The target was the PDZ domain of the human serine protease HTRA4.

Target sequence: LQMLSLTVPLSEELKMHYPDFPDVSSGVYVCKVVEGTAAQSSGLRDHDVIVNINGKPITTTTDVVKALDSDSLSMAVLRGKDNLLLTVIPET

Starting minibinder sequence: SREARETFRELWPIFRGILVRAAERAVAAGDLEDTDDPEGLTNPARRAAVDRVLDQLADIGFFDGPNPERKRREMRRMVAGTYRDAKRAARARQ

This is the structural model for those sequences.
Amino acid sequence: LQMLSLTVPLSEELKMHYPDFPDVSSGVYVCKVVEGTAAQSSGLRDHDVIVNINGKPITTTTDVVKALDSDSLSMAVLRGKDNLLLTVIPET
Amino acid sequence: SREARETFRELWPIFRGILVRAAERAVAAGDLEDTDDPEGLTNPARRAAVDRVLDQLADIGFFDGPNPERKRREMRRMVAGTYRDAKRAARARQ
């Protein structure tokens, strides 16, 4: 799973390249979901924006890494105009 | 890593766009300097734009592995050059 912390310039540029990209400037942008991983099987996709995990706001990639200590992740993501809640079970 | 290099290739148009917008803003603000500074270390707006892109490359692991300082320096030259080219194009449109 490769990710970037959103900034205003990054979010503006992503909106120019992906017309459906969510209208947000904070959160963690998913660059690449690796095939055969728990992230893929849990429904996470390239270009998703992670905004909350287990009730905690997510703004940096460090926030996501820290959340991986949990046995189960309830992940709120923005995908285009949709708000999704994904359950991710981290692999050991 | 292979995955970081693949992700870089896919994201390069995004990073280039960030540099182009930053260069256009600098020209619009009257910053027209075009100095021979291949690492982009002296002009504050250029340095800030280049640093932002390099930090994001670090976040995806692009510099993980052997010789990270050398890889960062080599990439810095490419990124600074991209900004300079964008600034020259923006100046030409004035």

Every structure and effect on binding described here was predicted by computer, not measured.

## Round 1: Position 3

The first edit put leucine in place of Glu3, a residue in the binder's first helix that only grazed target Gln2 and Val34. It was expected to help, and the variant became the incumbent. Leu3 rested against both residues and also against target Lys32. A nonpolar side chain probably suited the valine and the hydrocarbon stretches of its neighbors better than a carboxylate did.

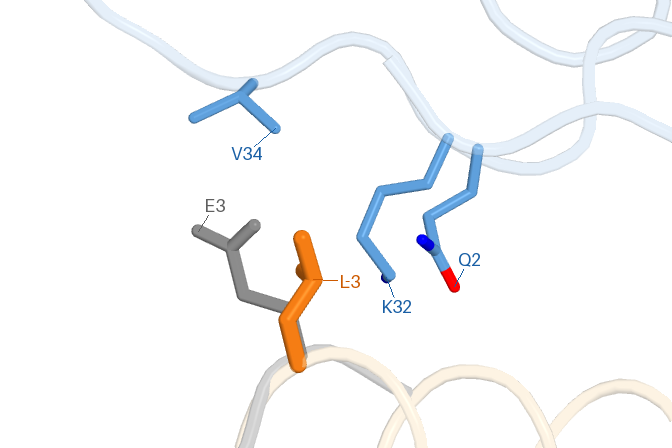
Leucine (orange) in place of Glu3 (gray), with target Gln2, Lys32 and Val34 in blue. Here and below, any dashes link polar atoms that lie close in one sampled model; only those that persist from model to model count as bonds in the text.

## Round 2: Position 18

Farther along that helix, tyrosine was tried in place of Ile18, which nestled against target Pro9, Leu10 and Glu13. This was expected to hurt badly, so isoleucine stayed. Tyr18 kept Pro9 and Glu13, adding a backbone hydrogen bond to the latter, but lost Leu10. Binder Leu11 and Phe15 also parted from target Cys31 and Leu4, respectively, suggesting that the ring was too large to let the helix settle.

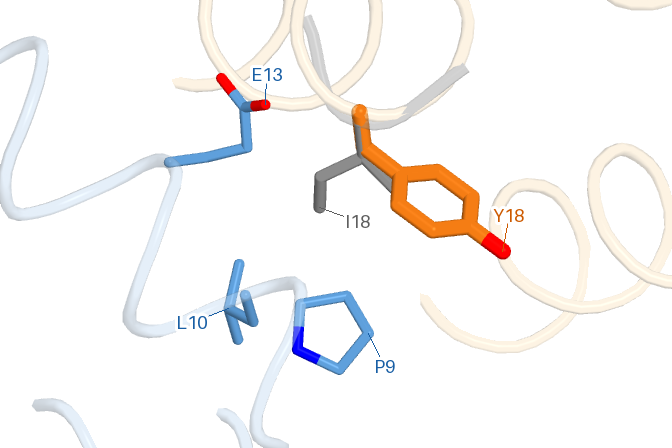
Tyrosine in place of Ile18, beside target Pro9, Leu10 and Glu13.

## Round 3: Position 4

Next came tyrosine in place of Ala4, a first-helix residue in faint contact with target Gln2. The edit was expected to hurt and was dropped. Although Tyr4 leaned more fully on Gln2, binder Leu3 lost target Val34, and binder Glu10 lost its salt bridge to target Lys32. Making room for the ring apparently cost more than the ring contributed.

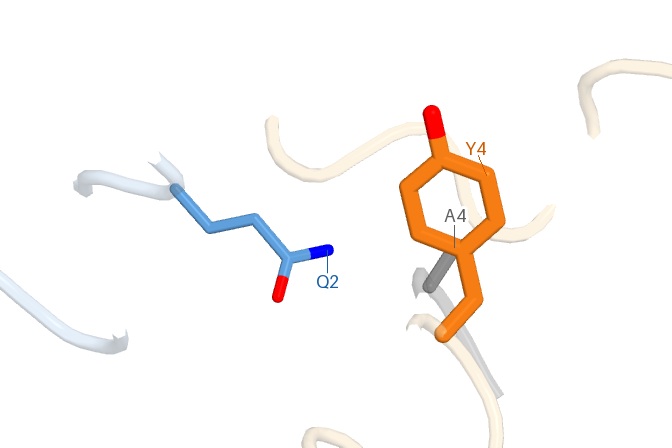
Tyrosine in place of Ala4, next to target Gln2.

## Round 4: Positions 52 and 59

The second helix received two edits: leucine in place of Arg52, which lay against target Pro9, and glutamine in place of Asp59, which just brushed target Leu4. Together they were expected to help, and both joined Leu3 in the incumbent.

Leu52 covered target Thr7 as well as Pro9. Gln59 lay along target Leu4 and hydrogen-bonded to target Ser5, including its backbone. Leucine plausibly offered a better nonpolar fit, while glutamine, a carbon longer than aspartate, could reach new polar partners. This round alone could not divide the credit.

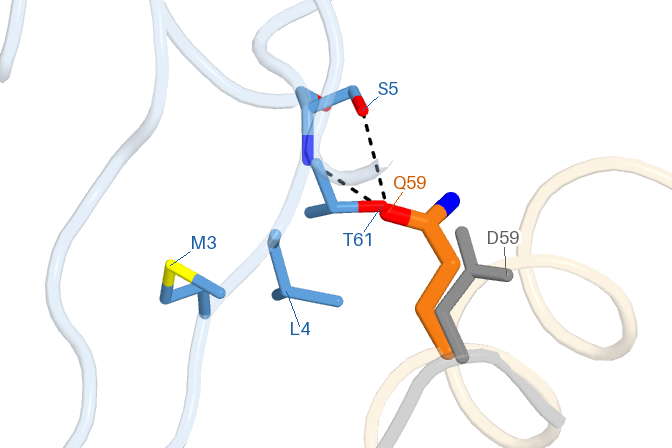
Glutamine in place of Asp59, with target Met3, Leu4, Ser5 and Thr61.

## Round 5: Position 56

Also in the second helix, methionine went in place of Gln56, which sat against target Leu4. Predicted binding was essentially unchanged, and the incumbent stood. Met56 touched both Leu4 and target Leu10, so extra nonpolar contact did not automatically bring a benefit.

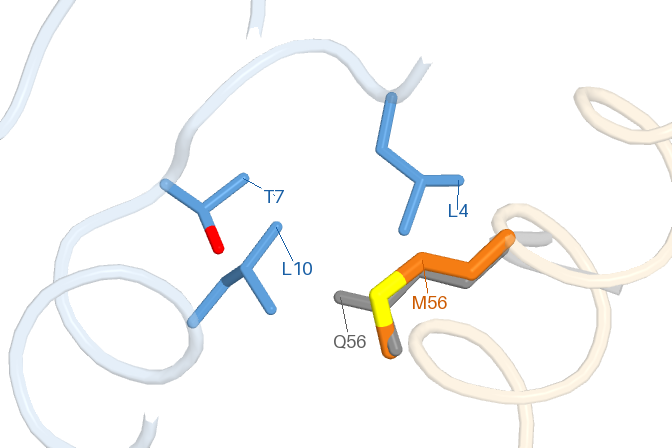
Methionine in place of Gln56, near target Leu4, Thr7 and Leu10.

## Round 6: Position 10

This round put glutamine in place of Glu10, the first-helix residue that formed a salt bridge with target Lys32. The edit was expected to make little difference and was not kept. Gln10 had no lasting target contact, and binder Leu3 also slipped off Lys32. The bridge may have been worth little, as is common when water competes for surface charges.

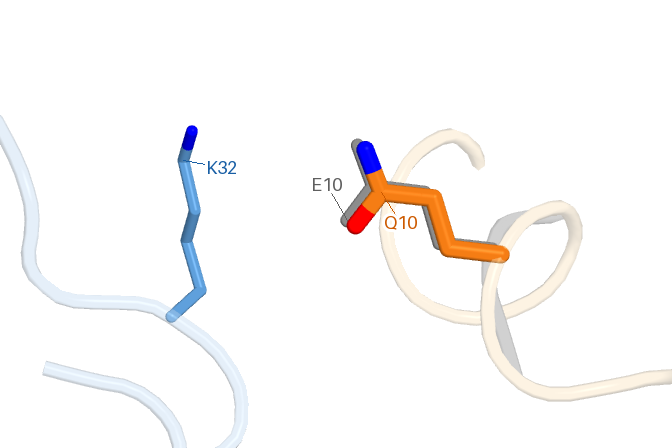
Glutamine in place of Glu10, shown with target Lys32.

## Round 7: Positions 10 and 14

Phenylalanine in place of Glu10, the partner of target Lys32, was combined with histidine in place of Ile14, which pressed on Glu13, Leu14 and His17 of a target helix. The pair was expected to hurt severely and was discarded. The variant could not be placed reliably on the target, leaving its contacts unknown. A polar ring may have fitted poorly where isoleucine had been, but the bulky phenylalanine could also have been responsible.

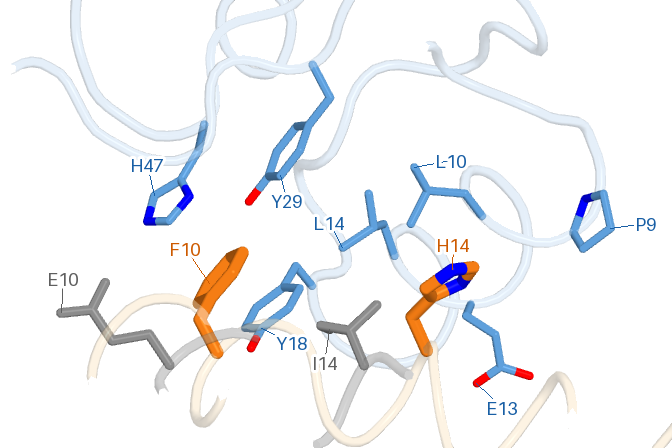
Histidine in place of Ile14 and phenylalanine in place of Glu10, with target residues including Leu10, Glu13, Leu14 and Tyr29.

## Round 8: Position 25

Glutamine was tested in place of Arg25, a first-helix residue that scarcely reached target Glu12. It was expected neither to help nor to hurt, and arginine remained. Gln25 found no steady partner, consistent with a position at the fringe of the interface.

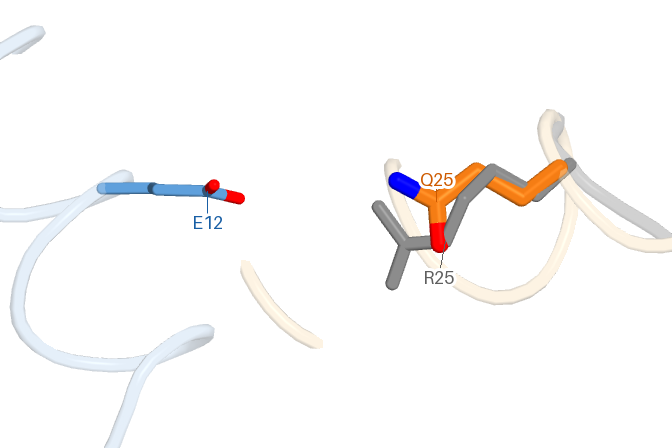
Glutamine in place of Arg25, shown with target Glu12.

## Round 9: Position 11

Tryptophan went in place of Leu11, through which the first helix met Cys31 on a target strand. The change was expected to hurt, so the incumbent was retained. Trp11 held Cys31 and added target Tyr29, while binder Arg25 gained a salt bridge to target Glu12 and binder Ile60 met target Gln2. However, binder Leu3 lost its whole patch of target Gln2, Lys32 and Val34. The large ring probably shifted the binder, trading useful contacts for less valuable ones.

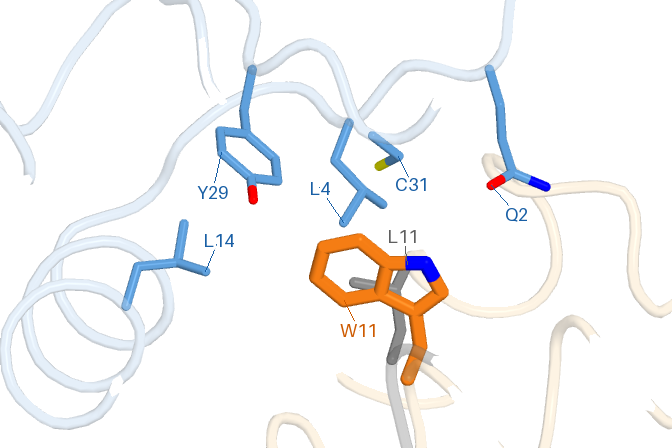
Tryptophan in place of Leu11, among target Gln2, Leu4, Leu14, Tyr29 and Cys31.

## Round 10: Positions 13 and 52

Threonine in place of Pro13 came with asparagine in place of Leu52. The proline, in the first helix, had skimmed target Glu13 and His17, and the leucine had covered target Thr7 and Pro9. The combination was expected to hurt, and neither edit was carried forward. Thr13 settled against His17, but Asn52 kept only a light touch on Thr7 and Pro9. Losing nonpolar cover there was a plausible cause, though neither edit was tested alone.

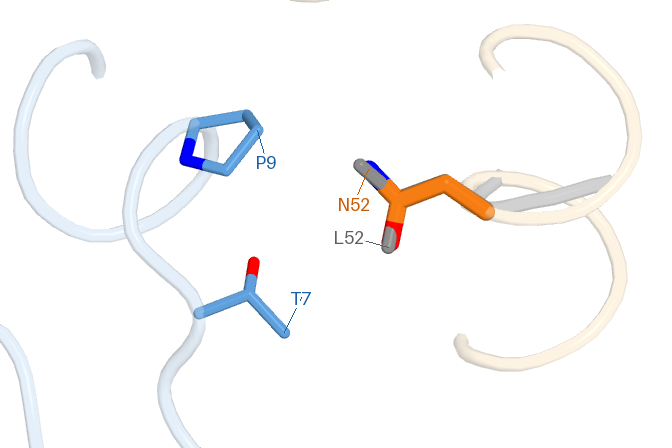
Asparagine in place of Leu52, beside target Thr7 and Pro9.

## Round 11: Position 17

The next edit was tyrosine in place of Gly17, a first-helix residue in slight contact with target Glu13. It was expected to hurt greatly, and glycine stayed. No dependable bound arrangement emerged, so contacts could not explain the result. One possibility was that the binder and target helices passed too close here to admit a large ring.

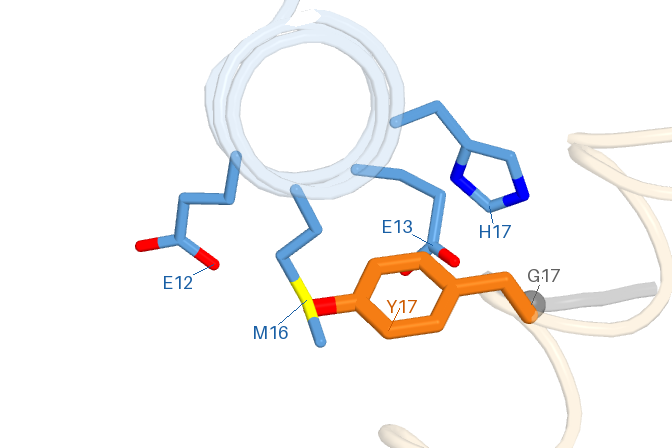
Tyrosine in place of Gly17, overlaid on the incumbent's pose, with target Glu12, Glu13, Met16 and His17.

## Round 12: Position 59

Arginine was put in place of Gln59, which lay on target Leu4 and hydrogen-bonded to target Ser5. This edit was expected to hurt and was set aside. Arg59 only brushed target Leu4 and Thr61, the bonds to Ser5 vanished, and binder Leu3 lost target Lys32. Unlike glutamine, arginine offered no side-chain hydrogen-bond acceptor, which this site probably needed.

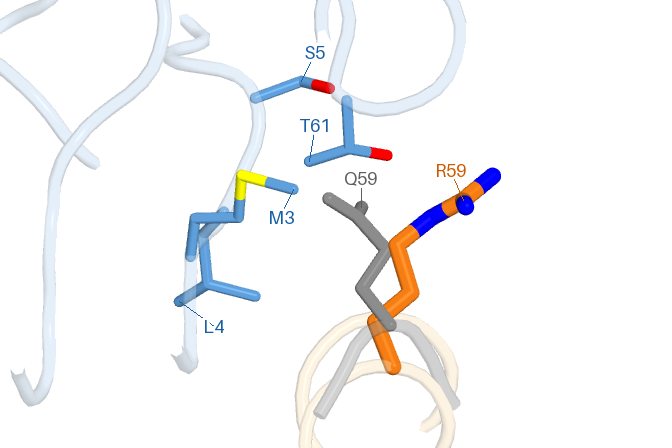
Arginine in place of Gln59, with target Met3, Leu4, Ser5 and Thr61.

## Round 13: Positions 6 and 59

Glutamine in place of Glu6, a first-helix residue without a stable target contact, accompanied isoleucine in place of Gln59, the partner of target Leu4 and Ser5. The two were expected to hurt, leaving the incumbent as it was. Gln6 grazed target Lys32, which binder Leu3 no longer held. Ile59 still met Leu4 but made no hydrogen bonds to Ser5. That loss echoed the arginine result, although a contribution from position 6 could not be excluded.

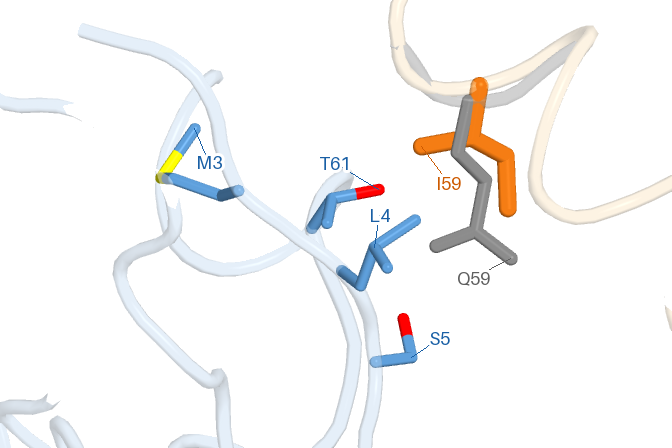
Isoleucine in place of Gln59, near target Met3, Leu4, Ser5 and Thr61.

## Round 14: Position 25

Histidine was tried in place of Arg25, with its glancing contact to target Glu12. No appreciable effect was expected, and the edit was not adopted. Like glutamine before it, His25 made no persistent contact, again suggesting that little depended on this position.

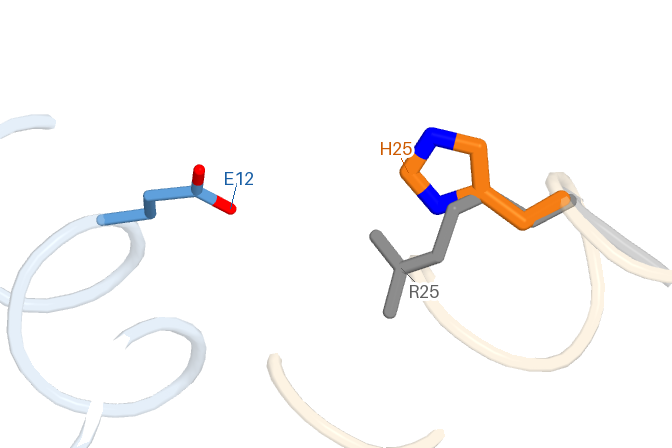
Histidine in place of Arg25, shown with target Glu12.

## Round 15: Position 59

Glutamate in place of Gln59 put a negative charge on the side chain facing target Leu4 and Ser5. Binding was expected to stay about the same, and glutamine was kept. Glu59 preserved the Leu4 contact and the hydrogen bonds to Ser5, sat snugly against Ser5 and target Thr61, and hydrogen-bonded to Thr61 too. Having glutamine's length and an accepting oxygen probably let it do the same job.

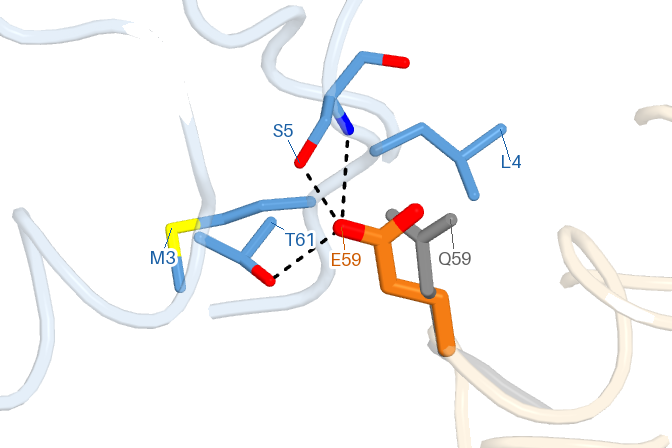
Glutamate in place of Gln59, alongside target Met3, Leu4, Ser5 and Thr61.

## Round 16: Position 59

Lysine in place of Gln59 brought a positive charge to the same site by target Leu4 and Ser5. It was expected to hurt and was not retained. Lys59 kept Leu4 but lost the bonds to Ser5. Elsewhere, binder Leu3 left target Lys32, and binder Glu10 came near the like-charged target Asp46. As with arginine and isoleucine, the lack of an acceptor was a likely cause.

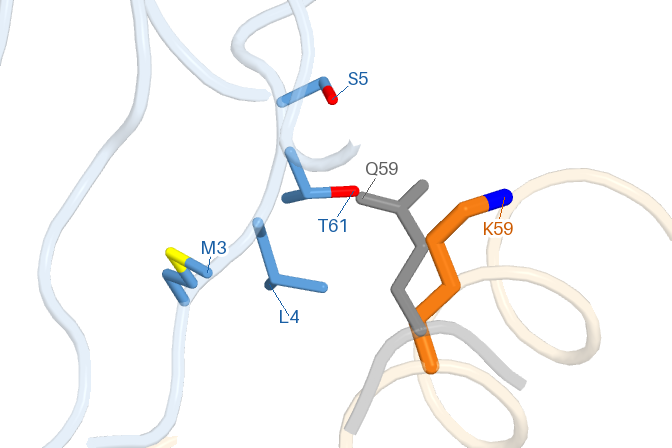
Lysine in place of Gln59, with target Met3, Leu4, Ser5 and Thr61.

## What the predictions favored

The best design was the incumbent from round 4, with leucine in place of Glu3, leucine in place of Arg52 and glutamine in place of Asp59. It was expected to bind far better than the starting design, and its interface was modelled with confidence.

Final sequence: SRLARETFRELWPIFRGILVRAAERAVAAGDLEDTDDPEGLTNPARRAAVDLVLDQLAQIGFFDGPNPERKRREMRRMVAGTYRDAKRAARARQ

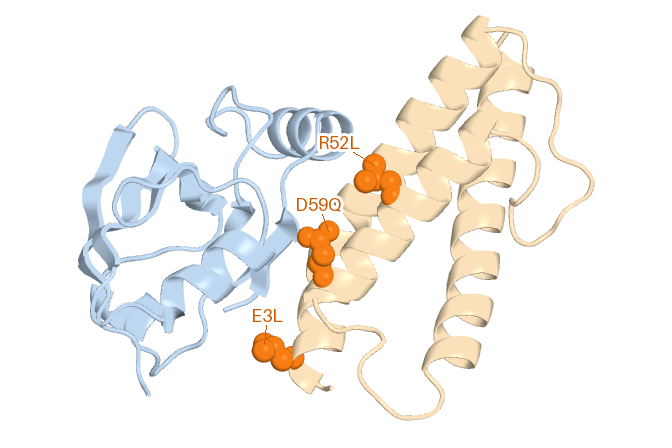
The final complex, with the target pale blue, the binder pale orange and side chains that differ from the start as orange spheres.

On the binder's first helix, the predictions favored medium-sized nonpolar side chains: Leu3 against target Gln2, Lys32 and Val34, Leu11 against target Cys31, and Ile14 and Ile18 along the target helix spanning Pro9 to His17. Binder Thr7 hydrogen-bonded to target Gln2, binder Arg21 formed a salt bridge with target Glu13, and binder Phe15 rested on target Leu4, though none of these was varied.

On the second helix, Gln56 and Ile60 also met target Leu4, and methionine served equally well at position 56. Leucine appeared to suit position 52, over target Thr7 and Pro9, although that evidence came only from paired edits. Position 59 favored glutamine or glutamate, probably as acceptors long enough to reach target Ser5.

The predictions argued against large aromatic rings at binder positions 4, 11, 17 and 18, against arginine or lysine at 59, and against combining phenylalanine at 10 with histidine at 14. They were largely indifferent to removing the charge at 10 or 25. Overall, they favored side chains that added contact while leaving the rest of the interface seated.